Design review: a 78-residue minibinder against a chagasin-type inhibitor domain

The target is the Proteinase inhibitor I42 chagasin domain-containing protein, shown here as the stretch that was modelled.
Target sequence: MSFYNDPEIPIKVILGQTFTISLESIPSTGYTWEANYDSTVIELLKPQRFVPNTSAVGGSGLELFDFQTKQHGKTQIKMKMQREWEETPKEVKIFEVHIE
Starting binder sequence: PEELRRLMEENVENAGHNARKEPQFLEIYMILAIETMLDLMEQNKDKYSREEMIKVLEESLEELKEVFEEIEEEVKNQ

Modelled complex:
Amino acid sequence: MSFYNDPEIPIKVILGQTFTISLESIPSTGYTWEANYDSTVIELLKPQRFVPNTSAVGGSGLELFDFQTKQHGKTQIKMKMQREWEETPKEVKIFEVHIE
Amino acid sequence: PEELRRLMEENVENAGHNARKEPQFLEIYMILAIETMLDLMEQNKDKYSREEMIKVLEESLEELKEVFEEIEEEVKNQ
């Protein structure tokens, strides 16, 4: 049930729990976050959500990635910030996930 | 409802950590924490009485208020 925004802190969850990764983005720049993960261990529950910082301005906000745990163990979620048409990510964040 | 109370406390701690790391999203993290509290109540509605769940929610909202007021003061005084 917790939100995680710091890749230096391992995500510790119990099998059956969900958790959320929250990452800042500015969609008007064309950059969005994409998650790469082992779908046999965890599953992204829905397309990511975007919560804008302000209702009146098309600026920054949080992209939210809700995950469901499927198996015990350790895995990684690799988050890449990139434009759809570009091959090289602007930023990469790797989260450690420990499912007990 | 000790297990529900523990989960609510963990939620508030997590929200406080996130808000301190990204204070530009203070209000968003507060709202997300409240959303999580409601999800926790929904997931545990068959385990506890309404009175027990409301009491834990009230305690958790008070804690959330105190944590976020502290963060606001920290940001203002920086």
């Amino acid at each position: 049930m917790s939100f995680y925004n710091d890749p230096e802190i391992p995500i510790k969850v119990i099998l059956g729990q969900t958790f959320t990764i929250s990452l800042e983005s500015i969609p008007s720049t064309g950059y969005t976050w994409e998650a790469n993960y082992d779908s046999t261990v965890i599953e992204l529950l829905k397309p990511q959500r975007f919560v804008p910082n302000t209702s009146a301005v098309g600026g920054s906000g949080l992209e939210l990635f809700d995950f469901q745990t499927k198996q015990h163990g350790k895995t990684q979620i690799k988050m890449k910030m990139q434009r759809e048409w570009e091959e090289t990510p602007k930023e990469v964040k790797i989260f450690e996930v420990h499912i007990e | 409802p000790e297990e529900l109370r523990r989960l609510m406390e963990e939620n508030v701690e997590n929200a406080g950590h996130n808000a301190r790391k990204e204070p530009q999203f203070l209000e968003i993290y507060m709202i997300l924490a409240i959303e999580t509290m409601l999800d926790l109540m929904e997931q545990n509605k068959d385990k506890y009485s309404r009175e027990e769940m409301i009491k834990v929610l009230e305690e958790s909202l008070e804690e959330l208020k105190e944590v976020f007021e502290e963060i606001e003061e920290e940001v203002k005084n920086q």
Everything said here about structure and binding comes from computer prediction; nothing was measured.

The first round put tryptophan in place of Phe25 on the binder, and the modelled interaction got weaker. Phe25 sits in the loop between the binder's first two helices, where its ring lay against target residues Glu24, Asn53, Gly61 and Leu62. The model could not place the tryptophan reliably, so its own contacts cannot be described. Tryptophan is larger than phenylalanine, and a likely reason is that this spot had no room for the extra bulk. The baseline kept Phe25.

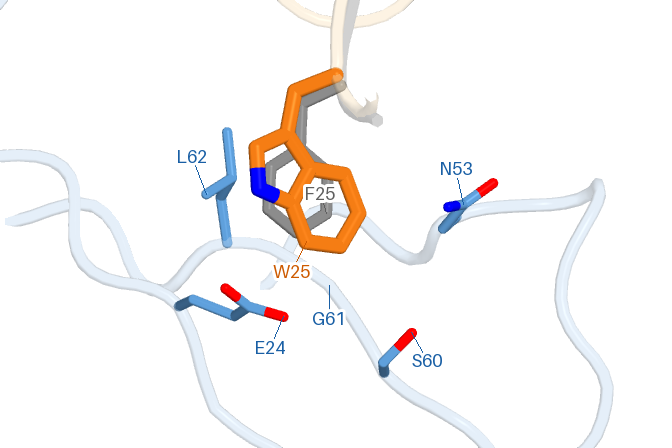
Tryptophan in place of binder Phe25, with target residues Glu24, Asn53, Ser60, Gly61 and Leu62; the old side chain is gray, the new one orange and the target blue. Here and below, any dashes link polar atoms that lie close in one sampled model; the discussion ignores those that don't recur across predictions.

Three edits came together in the next round: isoleucine in place of Asn18, leucine in place of Phe25 and methionine in place of Ile28. The modelled interaction got weaker. In the baseline, Asn18, on the first helix, used its side chain to hydrogen-bond the backbone of target Phe3 and also touched target Asn5. Ile28, on the second helix, rested against target Val51, Asn53 and Leu62, close to where Phe25 made its contacts. None of the three new side chains settled into a dependable position, and nothing here shows which edit did the harm. All three were dropped.

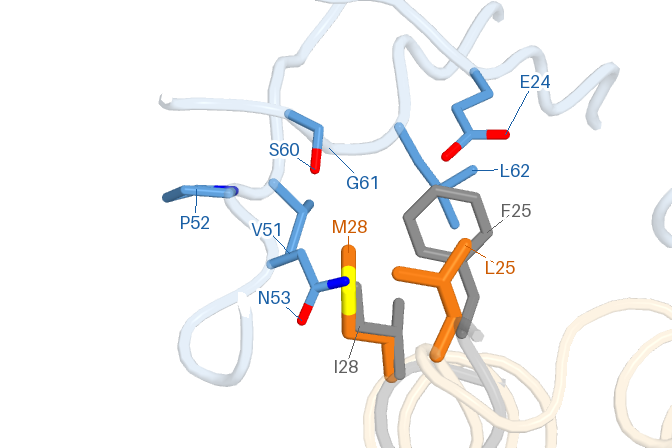
Methionine in place of binder Ile28 and leucine in place of binder Phe25, near target residues Glu24, Val51, Pro52, Asn53, Ser60, Gly61 and Leu62.

Serine in place of Glu22 was tried alone, and the modelled interaction got stronger. Glu22, in the same loop as Phe25, had a hydrogen bond to target Asn5 but also sat near target Glu24, which carries the same negative charge. Serine gave up the Asn5 bond and formed one with target Glu24 instead. Removing a repulsion between like charges probably helped. Nearby, binder His17 gained a hydrogen bond and contact with target Asp6, while Thr36 lost its contact with target Met1. Ser22 became part of the baseline.

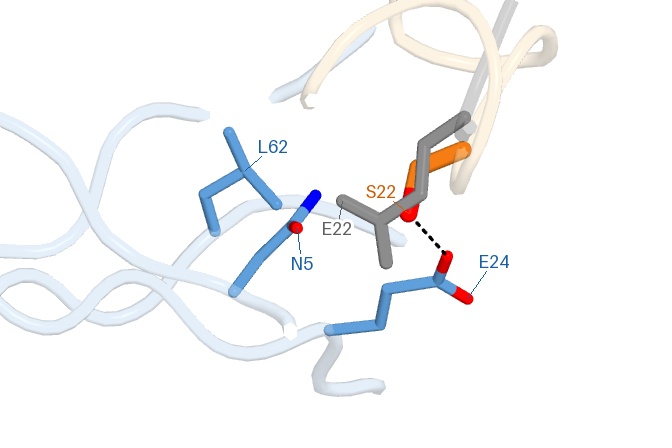
Serine in place of binder Glu22, with target residues Asn5, Glu24 and Leu62.

The following round combined tyrosine in place of Asn14, tryptophan in place of Leu32 and tryptophan in place of Thr36. The modelled interaction got much weaker. Asn14, on the first helix, had been hydrogen-bonding the backbone of target Phe3 through its side chain and touching target Met1. Leu32, on the second helix, leaned on target Phe3, and Thr36, one turn further along, made only slight contact with target Ser2 and Phe3. All three replacements are large aromatic residues, and the model was unsure where any of them went. Too much bulk is a fair guess, though the blame cannot be divided among them. The baseline stood.

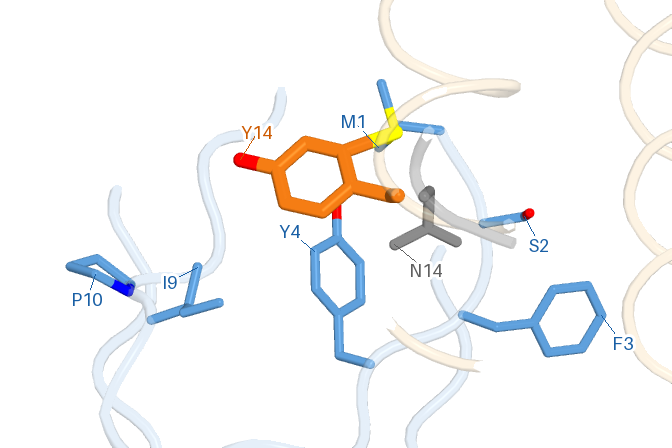
Tyrosine in place of binder Asn14, with target residues Met1, Ser2, Phe3, Tyr4, Ile9 and Pro10.

Another triple edit placed serine in place of Asn18, aspartate in place of Ser22 and leucine in place of Phe25, and the modelled interaction got much weaker. Asn18 now also had a hydrogen bond from its own backbone to target Asn5, besides its side-chain bond to the backbone of target Phe3. Ser22 held its bond to target Glu24, and Phe25 still covered Leu62 and its neighbours. The new side chains had no trustworthy placement. Aspartate brought a negative charge back beside target Glu24, which may have contributed, but the three effects cannot be separated. None was kept.

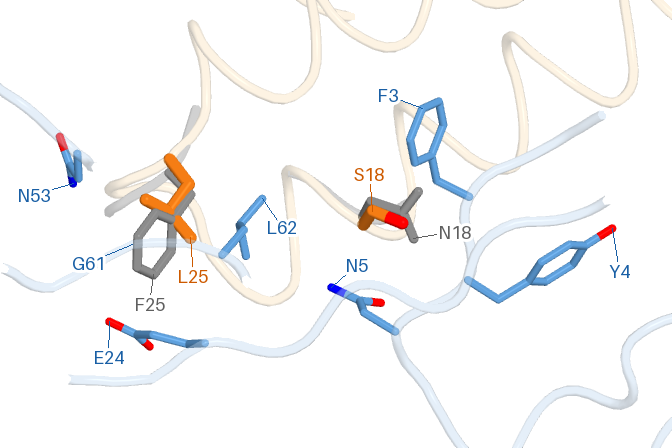
Leucine in place of binder Phe25 and serine in place of binder Asn18, with target residues Phe3, Tyr4, Asn5, Glu24, Asn53, Gly61 and Leu62.

Position 25 came up again, this time alone, with alanine in place of Phe25. The modelled interaction got stronger, even though the small side chain kept only the contact with target Leu62 and gave up those with Glu24, Asn53, Ser60 and Gly61. Around it, binder Ser22 came to rest on target Glu24 and binder Glu27 reached target Thr54, while binder Gln24 lost two hydrogen bonds, to target Glu24 and Asn53. A count of contacts would not have foretold this; perhaps a small residue let the loop sit better. Ala25 joined the baseline.

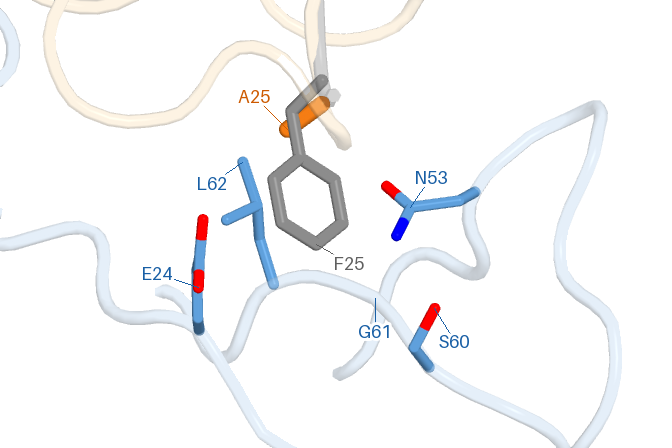
Alanine in place of binder Phe25, with target residues Glu24, Asn53, Ser60, Gly61 and Leu62.

Asparagine in place of Tyr29 made the modelled interaction much weaker. Tyr29, on the second helix, had hydrogen bonds to target Asn5 and target Ser22 and lay against that serine and Leu62. Asparagine kept only a faint touch on Leu62. It is polar, but it is smaller and has no aromatic ring, so it probably could not fill the tyrosine's place. A new contact between binder Leu32 and target Leu64 did not make up for the loss. Tyr29 stayed.

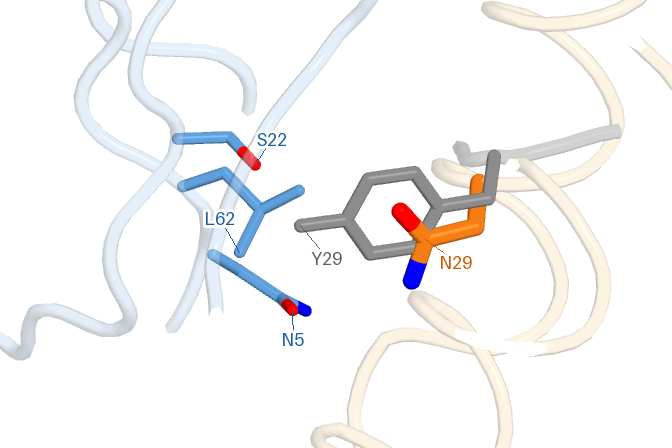
Asparagine in place of binder Tyr29, with target residues Asn5, Ser22 and Leu62.

Serine in place of Asn18 was then tested by itself, and the modelled interaction got stronger. The side-chain hydrogen bond to the backbone of target Phe3 disappeared, but the serine touched Phe3 directly and kept its backbone bond to target Asn5. Binder Ala15 and Tyr29 both gained contact with Phe3 as well. The smaller residue may have allowed a closer fit around that ring. The earlier triple edit that included this serine had a different baseline, but its failure now looks unlikely to be the serine's doing. Ser18 was carried forward.

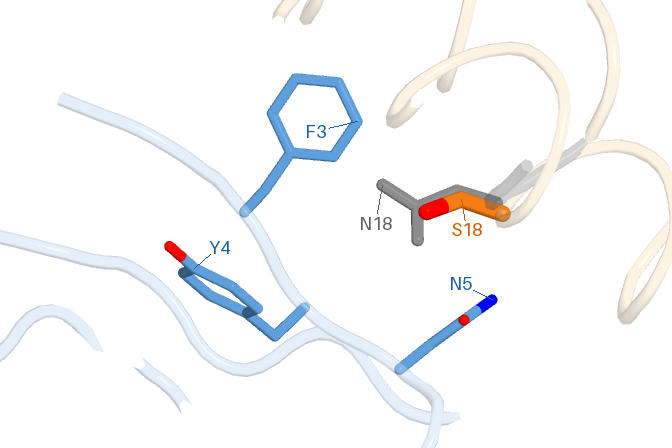
Serine in place of binder Asn18, with target residues Phe3, Tyr4 and Asn5.

With valine in place of Ala15, on the first helix, the modelled interaction got weaker. Both side chains touched target Phe3, so the difference lay elsewhere: binder Tyr29 lost its contact with Phe3, and binder His17 lost its contact with target Asp6. Two gains, binder Asn14 against target Ser2 and a side-chain hydrogen bond from binder Ser18 to the backbone of Phe3, did not compensate. The added bulk probably disturbed the neighbours. Ala15 remained.

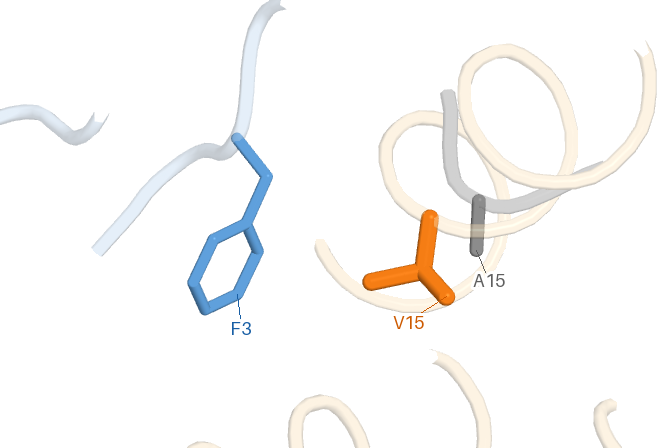
Valine in place of binder Ala15, with target residue Phe3.

Alanine in place of Ser22 left the modelled interaction essentially unchanged. The serine's hydrogen bond to target Glu24 was lost, but contact with that glutamate continued. The bond therefore seems to have added little. Ser22 stayed in the baseline.

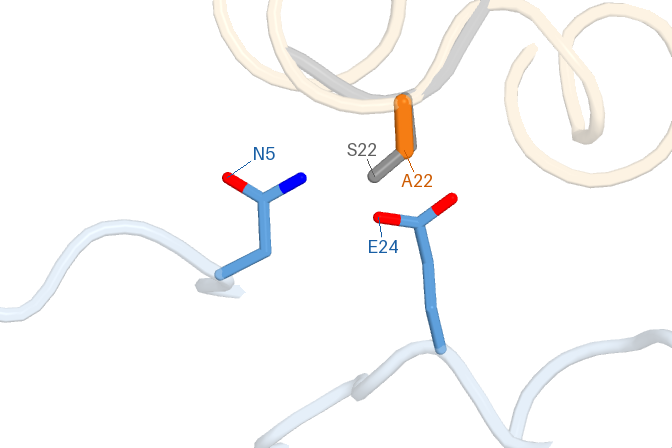
Alanine in place of binder Ser22, with target residues Asn5 and Glu24.

Next came glutamine in place of Asn14, aspartate in place of Glu27 and tryptophan in place of Tyr29, all at once, and the modelled interaction got much weaker. Asn14 had supplied the hydrogen bond to the backbone of target Phe3, Glu27 had touched target Thr54, and Tyr29 had joined target Phe3, Asn5, Ser22 and Leu62. None of the new side chains could be placed with confidence. Tryptophan is bulkier than tyrosine and lacks its hydroxyl, a plausible problem, but the other two edits may share the blame. The baseline did not move.

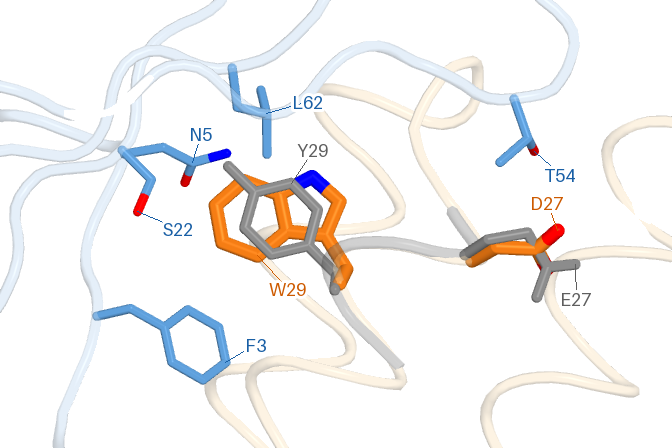
Tryptophan in place of binder Tyr29 and aspartate in place of binder Glu27, with target residues Phe3, Asn5, Ser22, Thr54 and Leu62.

Asparagine in place of Ala25 made the modelled interaction much weaker. It still touched target Leu62, and binder Gln24 even regained a backbone hydrogen bond to target Asn53. The likely trouble is a polar side chain set against a greasy leucine. Ala25 was retained.

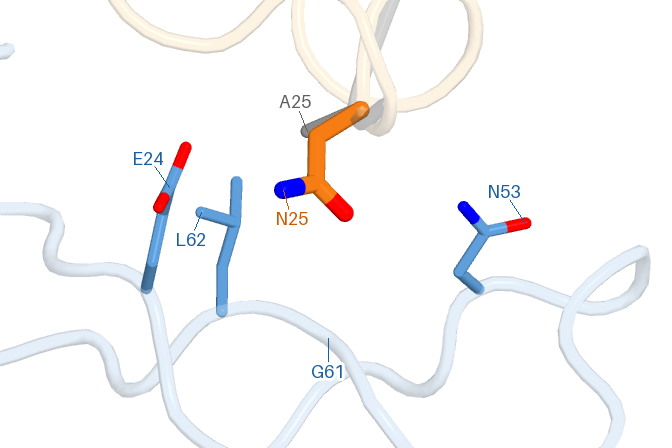
Asparagine in place of binder Ala25, with target residues Glu24, Asn53, Gly61 and Leu62.

Isoleucine in place of Ser22 brought no real change in the modelled interaction. It traded the hydrogen bond to target Glu24 for added contact with target Leu62, and the two probably offset each other. The baseline kept its serine.

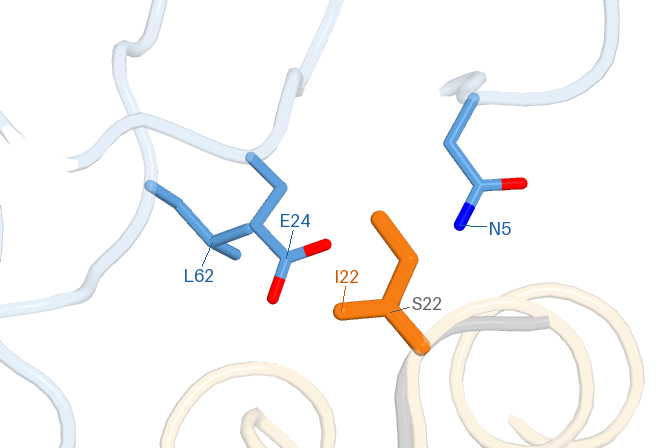
Isoleucine in place of binder Ser22, with target residues Asn5, Glu24 and Leu62.

Phenylalanine in place of Tyr29 made the modelled interaction weaker. The ring still lay on target Phe3, Ser22 and Leu62, but the hydrogen bonds to target Asn5 and Ser22 were gone, along with the contact with Asn5. Since the edit removes only a hydroxyl, those lost bonds are the likeliest cause. Tyr29 held its place.

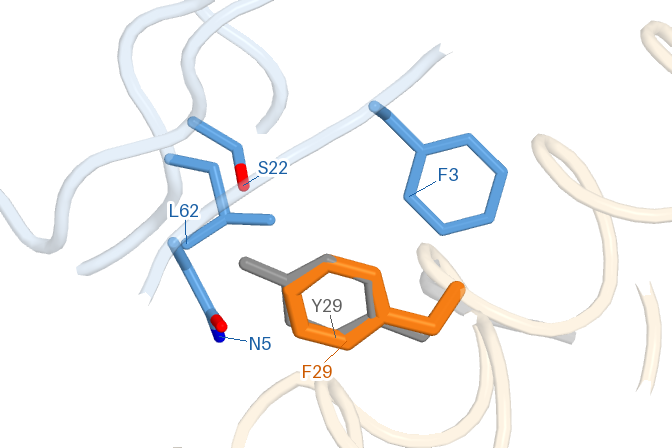
Phenylalanine in place of binder Tyr29, with target residues Phe3, Asn5, Ser22 and Leu62.

Leucine in place of Ala33, on the second helix, made the modelled interaction much weaker. The alanine had only grazed target Phe3, and the leucine found no lasting contact at all. Binder Ala15 and Tyr29 also lost their hold on Phe3, which suggests the larger side chain pushed the surfaces out of register. Ala33 was kept.

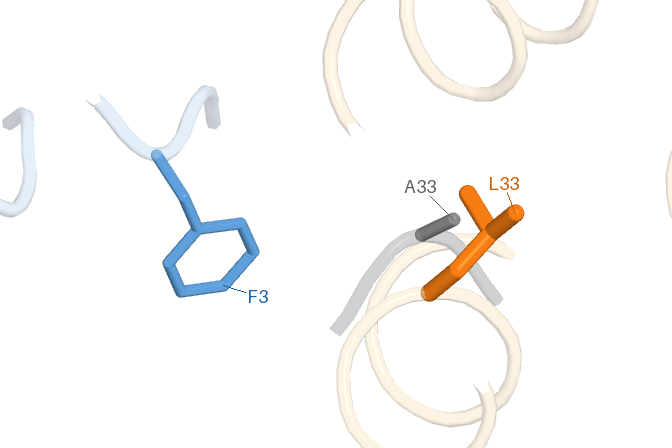
Leucine in place of binder Ala33, with target residue Phe3.

The last round joined methionine in place of Ile31, methionine in place of Leu32 and valine in place of Thr36, and the modelled interaction got stronger. Residue 31 had no steady contact with the target before or after. Met32 kept the contact with target Phe3 and added Leu64. Val36 gave up a side-chain hydrogen bond to the backbone of target Met1 but rested on Met1 and Phe3. More nonpolar contact is a reasonable explanation, though the share of each edit is unknown. All three were accepted.

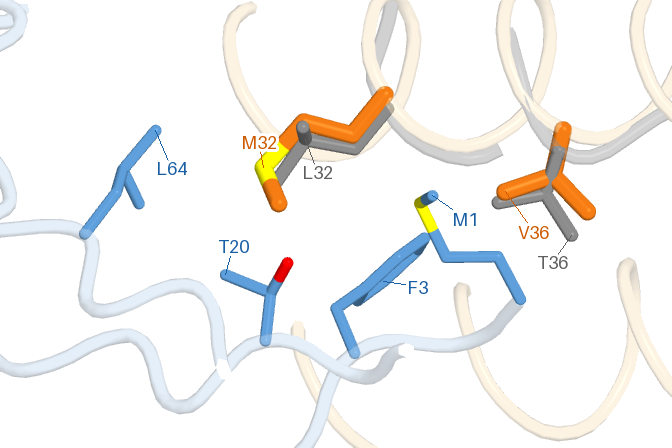
Methionine in place of binder Leu32 and valine in place of binder Thr36, with target residues Met1, Phe3, Thr20 and Leu64.

That made this version the best of the series, with a modelled interaction much stronger than the starting design's.
Final binder sequence: PEELRRLMEENVENAGHSARKSPQALEIYMMMAIEVMLDLMEQNKDKYSREEMIKVLEESLEELKEVFEEIEEEVKNQ

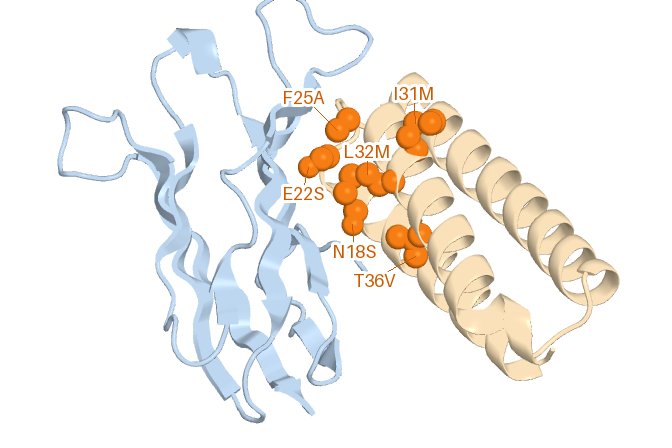
The whole final complex, with the target pale blue, the binder pale orange and the side chains that differ from the start shown as orange spheres.

For this target, the predictions favor a binder built around tyrosine at 29, which needs both its ring and its hydroxyl: asparagine and phenylalanine each did worse there alone. Position 25, facing target Leu62, favored a small nonpolar residue; tryptophan and asparagine both hurt, and leucine appeared only in failed combinations. Around target Phe3, small residues did best, with alanine at 15 and 33 and serine at 18. Position 22 tolerated serine, alanine or isoleucine, but a negative charge near target Glu24 is best avoided. Nonpolar, flexible or modest side chains at 32 and 36 look promising against target Met1, Phe3 and Leu64, though they were tested only together. Asn14, His17, Lys21, Glu27 and Ile28 also touch the target in the final model; 17 and 21 were never varied, and changes at the other three came only in groups, so keeping them is caution, not a proven rule.